The starting design is a 67-residue helical minibinder that lays its first two helices, and the loop between them, against a DUF7196 domain-containing protein from Bclasvirinae.

Target sequence: MGCSCGGKTSANSSDTLGYYVVLPNGGGILPEGFDPATFDPEDRTAVAPYFGVYEANAQVTLNRGGTIKRLKRKPAAA

Starting binder sequence: SADEADTIERNLAQQDDPEILRGLARIIADKIAAILARGADSDEDRDLLRRYTRLFTIAVKQILDSS

The two are predicted to dock like this:
């Protein structure tokens, strides 16, 4: 019996790169400079998405609007 | 506040992602706890408590429906 210490955790959080907000009426995306279509977690210079829903919801509250989206790690397939 | 509850409710209506729904449910639970901690002394607080309780139930149901 090999050591499989720690066990498996839920896979859903490992697929999450972060959260972002789409502002209404063409107001853009938060965080400022974040691009969900091109974000590369390996690019240290890219603007990262929010770490959690709490941070994203704070922006929705401050702006009195916006939709929270989750940025998922893209599969390798075409 | 009522504006804050409106934004949470709108986001709940637009979501089928369980990660976002669980995050929103946690936020709603924290709002309920805050109202209770201050005693829910006003009609406004009681209305907010009622509203957040309803929103929490909706969020849990959506999580269960998405699983």
């Amino acid at each position: 019996m090999g050591c499989s210490c720690g066990g498996k955790t839920s896979a859903n959080s490992s697929d999450t790169l972060g959260y972002y907000v789409v502002l209404p009426n063409g107001g853009g995306i938060l965080p400022e400079g974040f691009d969900p279509a091109t974000f590369d977690p390996e690019d240290r210079t890219a603007v990262a998405p929010y770490f959690g829903v709490y941070e994203a919801n704070a922006q929705v509250t401050l702006n009195r609007g916006g939709t929270i989206k989750r940025l998922k790690r893209k599969p390798a397939a075409a | 506040s009522a504006d804050e509850a409106d934004t949470i409710e709108r986001n709940l209506a637009q979501q089928d992602d369980p990660e976002i729904l669980r995050g929103l449910a946690r936020i709603i639970a924290d709002k309920i706890a805050a109202i209770l901690a201050r005693g829910a002394d006003s009609d406004e607080d009681r209305d907010l408590l009622r509203r957040y309780t309803r929103l929490f139930t909706i969020a849990v149901k959506q999580i269960l429906d998405s699983s």

All structures and effects on binding described here come from computation, not experiment. The binder's first helix runs past target Val60, Thr61 and Arg64 and reaches the backbone of Gly66 and Ile68. Its loop follows the target strand from Thr67 to Arg70, and its second helix spans that strand and target Val53, Tyr54 and Asn57. Each mutant is built on the current lead, initially this design, and mutations are kept only if predicted binding improves.

E19Q/I27L alters two second-helix residues: Glu19, which touches target Asn12 and Arg70, and Ile27, which rests against target Val53, Tyr54 and Asn57. It yields a binder predicted to grip far less firmly than the current lead. No reliable bound arrangement emerges, and the lost charge cannot be separated from the altered branching.

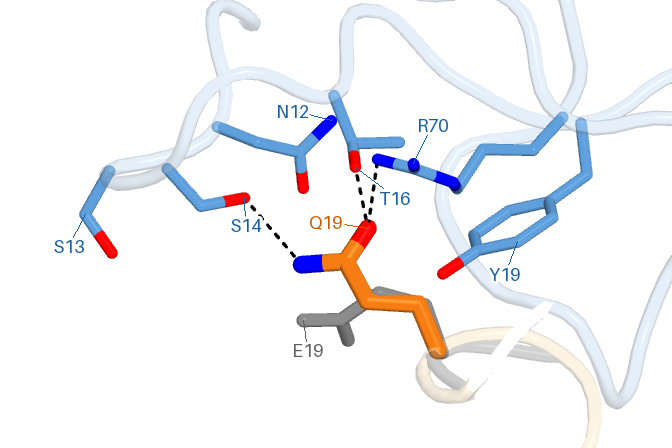
E19Q near target Asn12 and Arg70, with the old side chain in gray, the new one in orange and target residues in blue. Each close-up shows one of several predicted models, with close polar atoms joined by dashes; a bond that most other predictions lack is treated as absent in the text.

L64A shortens a third-helix leucine that has no persistent contact with the target. In a word, the predicted effect is neutral. Alanine also stays clear of the target, which probably explains the tolerance.

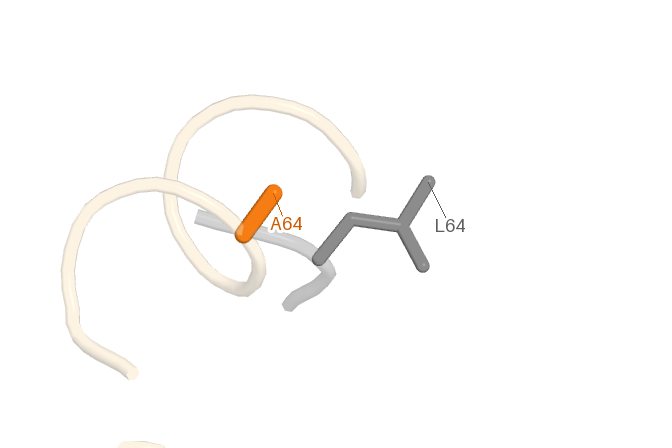
L64A, with no target residue close enough to be drawn.

E4L replaces a first-helix glutamate that lies against target Thr61. Predicted binding suffers greatly. The binder can no longer be placed with confidence, perhaps because this site suits a polar side chain better than a hydrophobic one.

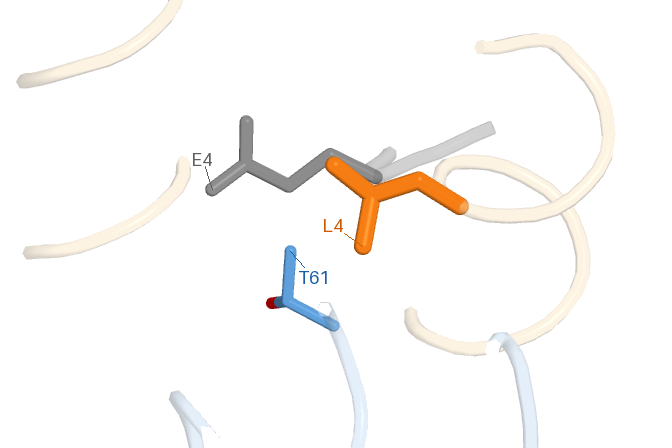
E4L beside target Thr61.

N11S changes the binder asparagine that hydrogen-bonds to the backbone of target Gly66 and Ile68 and also leans on Ile68. This mutant should bind less avidly than the current lead. Serine only grazes Ile68, and binder Thr7 loses contact with target Arg64. The hydroxyl probably cannot replace a longer amide that both donates and accepts hydrogen bonds.

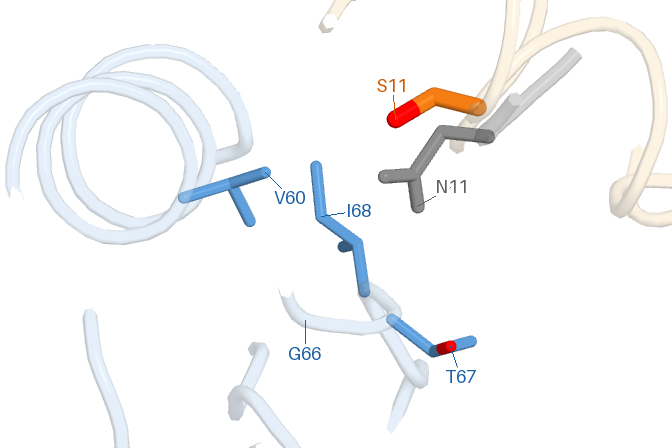
N11S beside target Gly66, Thr67 and Ile68.

I27E introduces a carboxylate where the binder's isoleucine meets target Val53, Tyr54 and Asn57. Against the current lead, it is predicted to underperform badly. No dependable complex results, plausibly because a charge is costly to shield from water on this largely nonpolar patch.

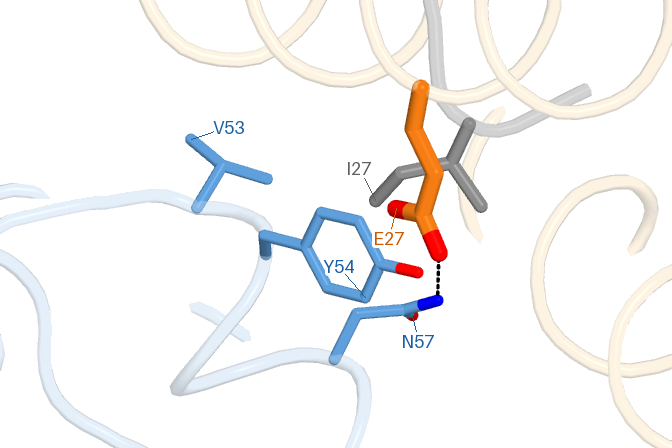
I27E facing target Val53, Tyr54 and Asn57.

D3Q/I27V neutralizes binder Asp3, which forms a salt bridge with target Arg64, and trims Ile27 over the same nonpolar patch. For predicted binding, the pair is about neutral. Gln3 only brushes Arg64, and Val27 retains just target Tyr54. The salt bridge appears dispensable, and valine may suffice because it preserves isoleucine's hydrophobic, beta-branched shape.

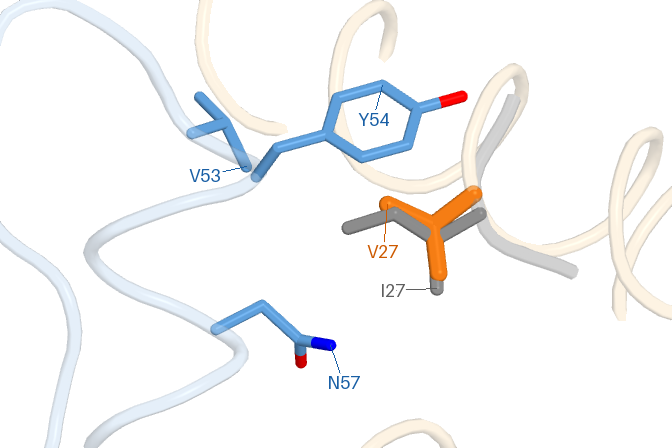
I27V facing target Val53, Tyr54 and Asn57.

T7Q/I8H replaces binder Thr7, which sits against target Val60 and Arg64, and Ile8, which skims target Asn57. The resulting binder is expected to hold the target far less firmly. Gln7 keeps Arg64 and His8 gains a hydrogen bond to Asn57, but binder Asn11 loses its backbone hydrogen bonds and its packing with target Ile68. That disruption is the likely cause, though either mutation could be responsible.

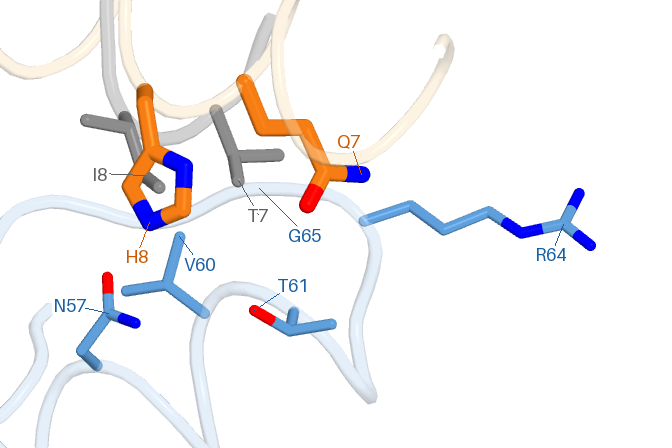
T7Q/I8H near target Asn57, Val60 and Arg64.

D3L/I8L puts leucines in place of binder Asp3, the charged partner of target Arg64, and Ile8, marginally in contact with target Asn57. The prediction is best summed up as neutral. Leu3 lies along Arg64, while Leu8 remains peripheral. Nonpolar contact with the arginine may stand in for the salt bridge, or the position may simply contribute little.

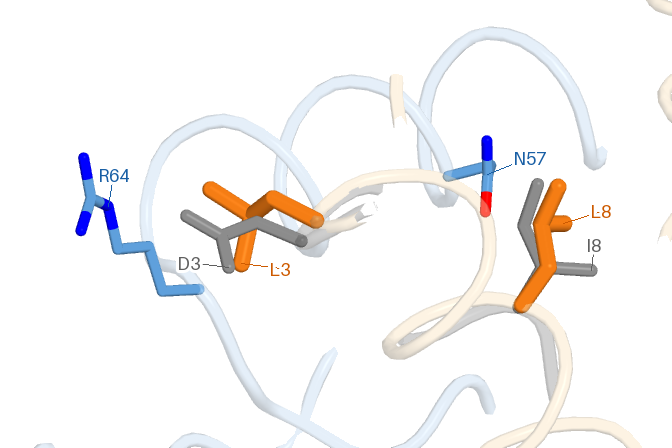
D3L/I8L near target Arg64 and Asn57.

I20W/G23W enlarges binder Ile20, nestled among target Tyr19, Ile68, Lys69 and Arg70, and Gly23, which scarcely reaches target Val53. Modelled binding deteriorates sharply. No convincing placement is found, suggesting that this closely fitted face lacks room for one or both indole rings.

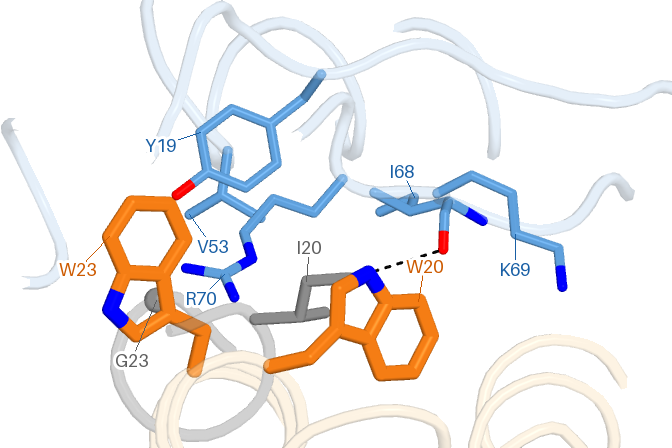
I20W/G23W among target Tyr19, Val53, Ile68, Lys69 and Arg70.

I27W places tryptophan where the binder contacts target Val53, Tyr54 and Asn57. The mutant should bind far less avidly than the current lead. Its position on the target becomes uncertain. Given the tolerance of valine, this site seems to require compactness as well as hydrophobicity.

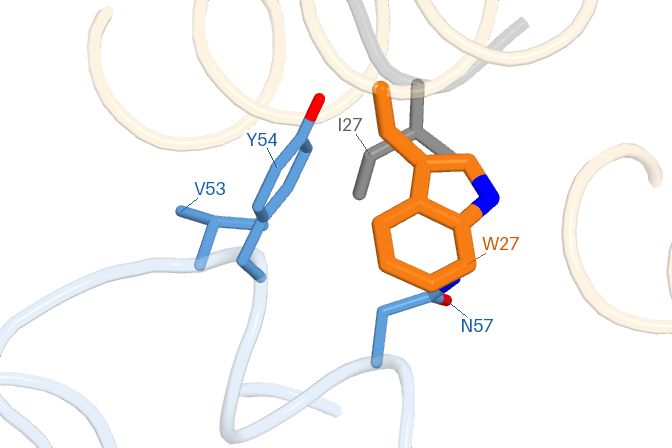
I27W facing target Val53, Tyr54 and Asn57.

D17L/L24W changes binder Asp17, a loop residue salt-bridged to target Arg70, and Leu24, which contacts target Val53. It is predicted to fall far short of the current lead. No trustworthy complex is obtained; loss of the charge pair, crowding by tryptophan or both could account for this.

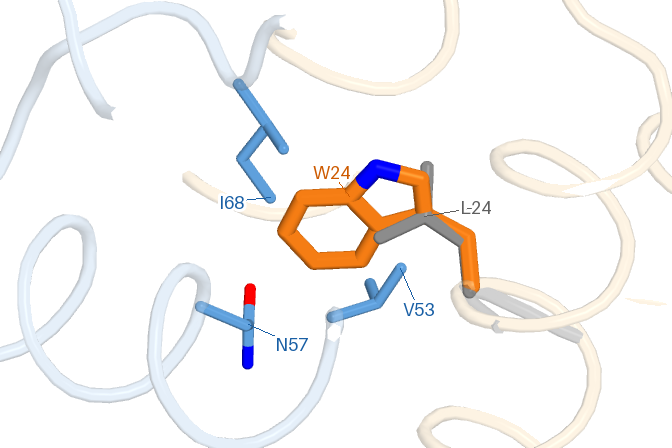
L24W laid onto the earlier design's pose, near target Val53, Asn57 and Ile68.

E19Y substitutes an aromatic ring for the binder glutamate that touches target Asn12 and Arg70. For predicted binding, the mutation is beneficial, and this mutant becomes the current lead. Binder Tyr19 lies against target Ser13 and Arg70. Its ring probably offers a broader surface to the arginine and the neighboring target loop.

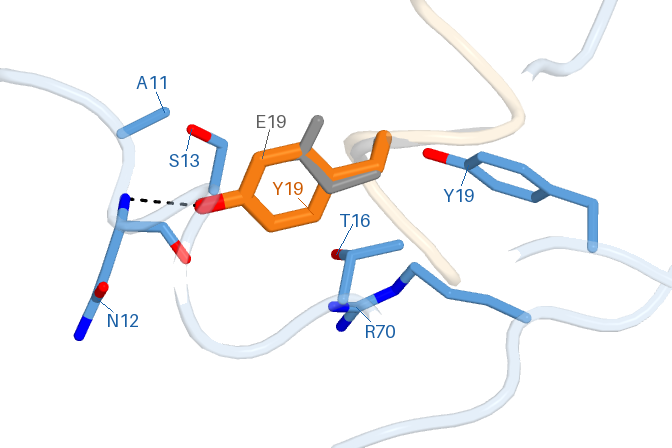
E19Y near target Asn12, Ser13 and Arg70.

E4P, made with E19Y in place, replaces the binder glutamate resting on target Thr61. It yields a much weaker predicted grip. Pro4 hardly reaches Thr61, binder Ala2 now meets target Arg64, and binder Tyr19 loses target Ser13. Proline may distort the start of the helix, although the leucine result suggests that losing glutamate is itself costly.

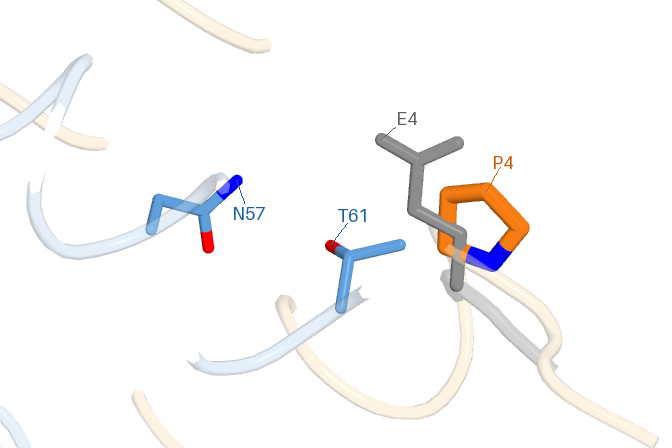
E4P near target Asn57 and Thr61.

N11S, now in the E19Y background, again removes the amide that bonds to the backbone of target Gly66 and Ile68. Predicted binding suffers. Ser11 makes only glancing contact with target Val60, and binder Thr7 again parts from target Arg64. The repeated result supports an anchoring role for the asparagine.

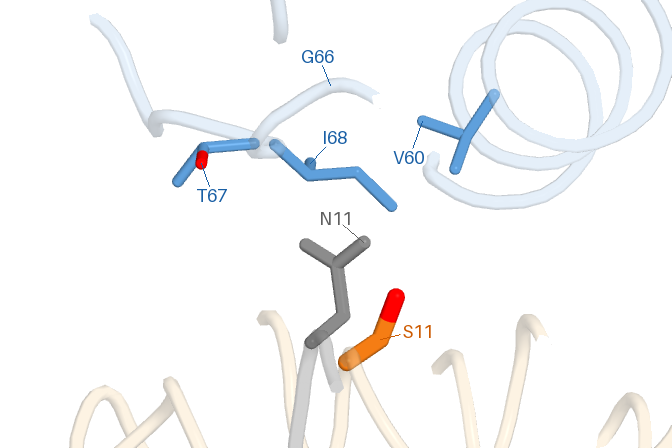
N11S near target Val60, Gly66 and Ile68.

Q14E/Q15I alters the binder loop, where Gln14 touches and hydrogen-bonds to target Thr67 and Gln15 bonds to the backbone of target Ile68. This mutant should bind less avidly than the current lead. Glu14 keeps its hydrogen bond, but Ile15 merely grazes Ile68, and binder Asn11 no longer rests against that residue. Isoleucine's inability to form a side-chain hydrogen bond may contribute, though neither mutation is tested alone.

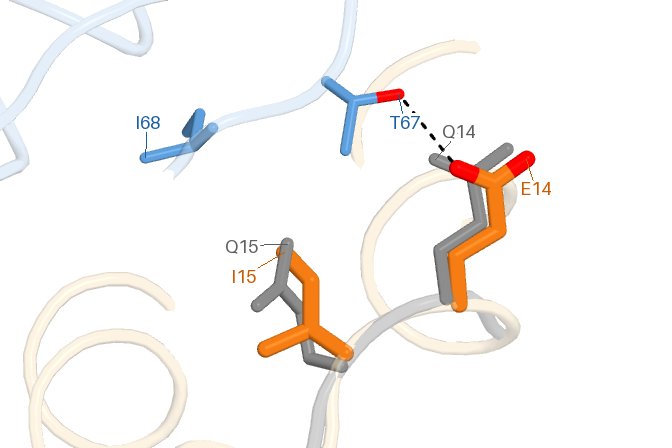
Q14E/Q15I beside target Thr67 and Ile68.

R26K exchanges a second-helix arginine lying against target Tyr54 for lysine. In predicted binding, it roughly matches the current lead. Lys26 keeps the Tyr54 contact, although binder Tyr19 loses target Ser13. Either long, positively charged side chain seems adequate beside the ring.

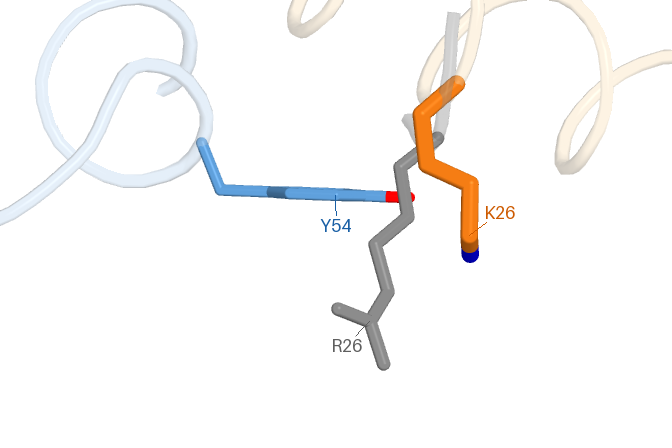
R26K beside target Tyr54.

T7G/Q14H removes the binder side chain that meets target Val60 and Arg64 and replaces the glutamine bonded to target Thr67. The pair is beneficial for predicted binding, and the mutant becomes the current lead. Gly7 only skims Val60, and His14 has no lasting target contact, so the contacts do not explain the gain. Glycine might let the helix settle closer, but neither mutation can be credited alone.

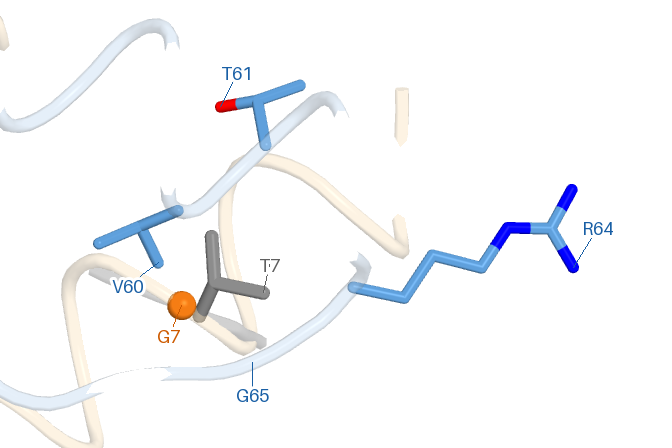
T7G near target Val60, Thr61, Arg64 and Gly65.

The best design overall carries T7G/Q14H/E19Y. It has a confidently modelled interface and is predicted to bind far better than the starting design.

Final binder sequence: SADEADGIERNLAHQDDPYILRGLARIIADKIAAILARGADSDEDRDLLRRYTRLFTIAVKQILDSS

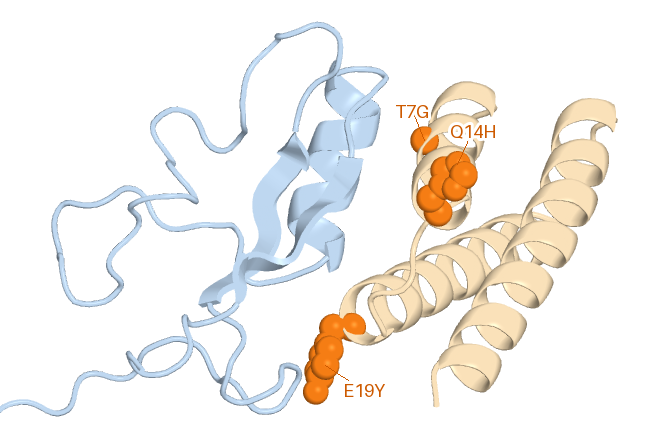
The final complex, with the target in pale blue, the binder in pale orange and side chains that differ from the start as orange spheres.

For this target, the predictions favor a binder that combines polar anchors with compact hydrophobic packing. On the first helix, they favor Glu4 against target Thr61 and the Asn11 amide bonded to the backbone of target Gly66 and Ile68. Around target Arg70, the preferred design supplies an acidic Asp17, an aromatic Tyr19 and an aliphatic Ile20. Binder Leu24 and a beta-branched residue at position 27 cover the target's Val53 and Tyr54 patch, supported by arginine or lysine at position 26 and a hydrogen bond from binder Asp30 to Tyr54.

Binder positions 3 and 64 appear permissive, and glycine at 7 with histidine at 14 is favored as a pair. The predictions argue against serine at 11, leucine or proline at 4, and glutamate or tryptophan at 27. On the evidence of paired mutations only, they also discourage T7Q/I8H, Q14E/Q15I, E19Q/I27L and bulky rings at binder positions 20, 23 and 24.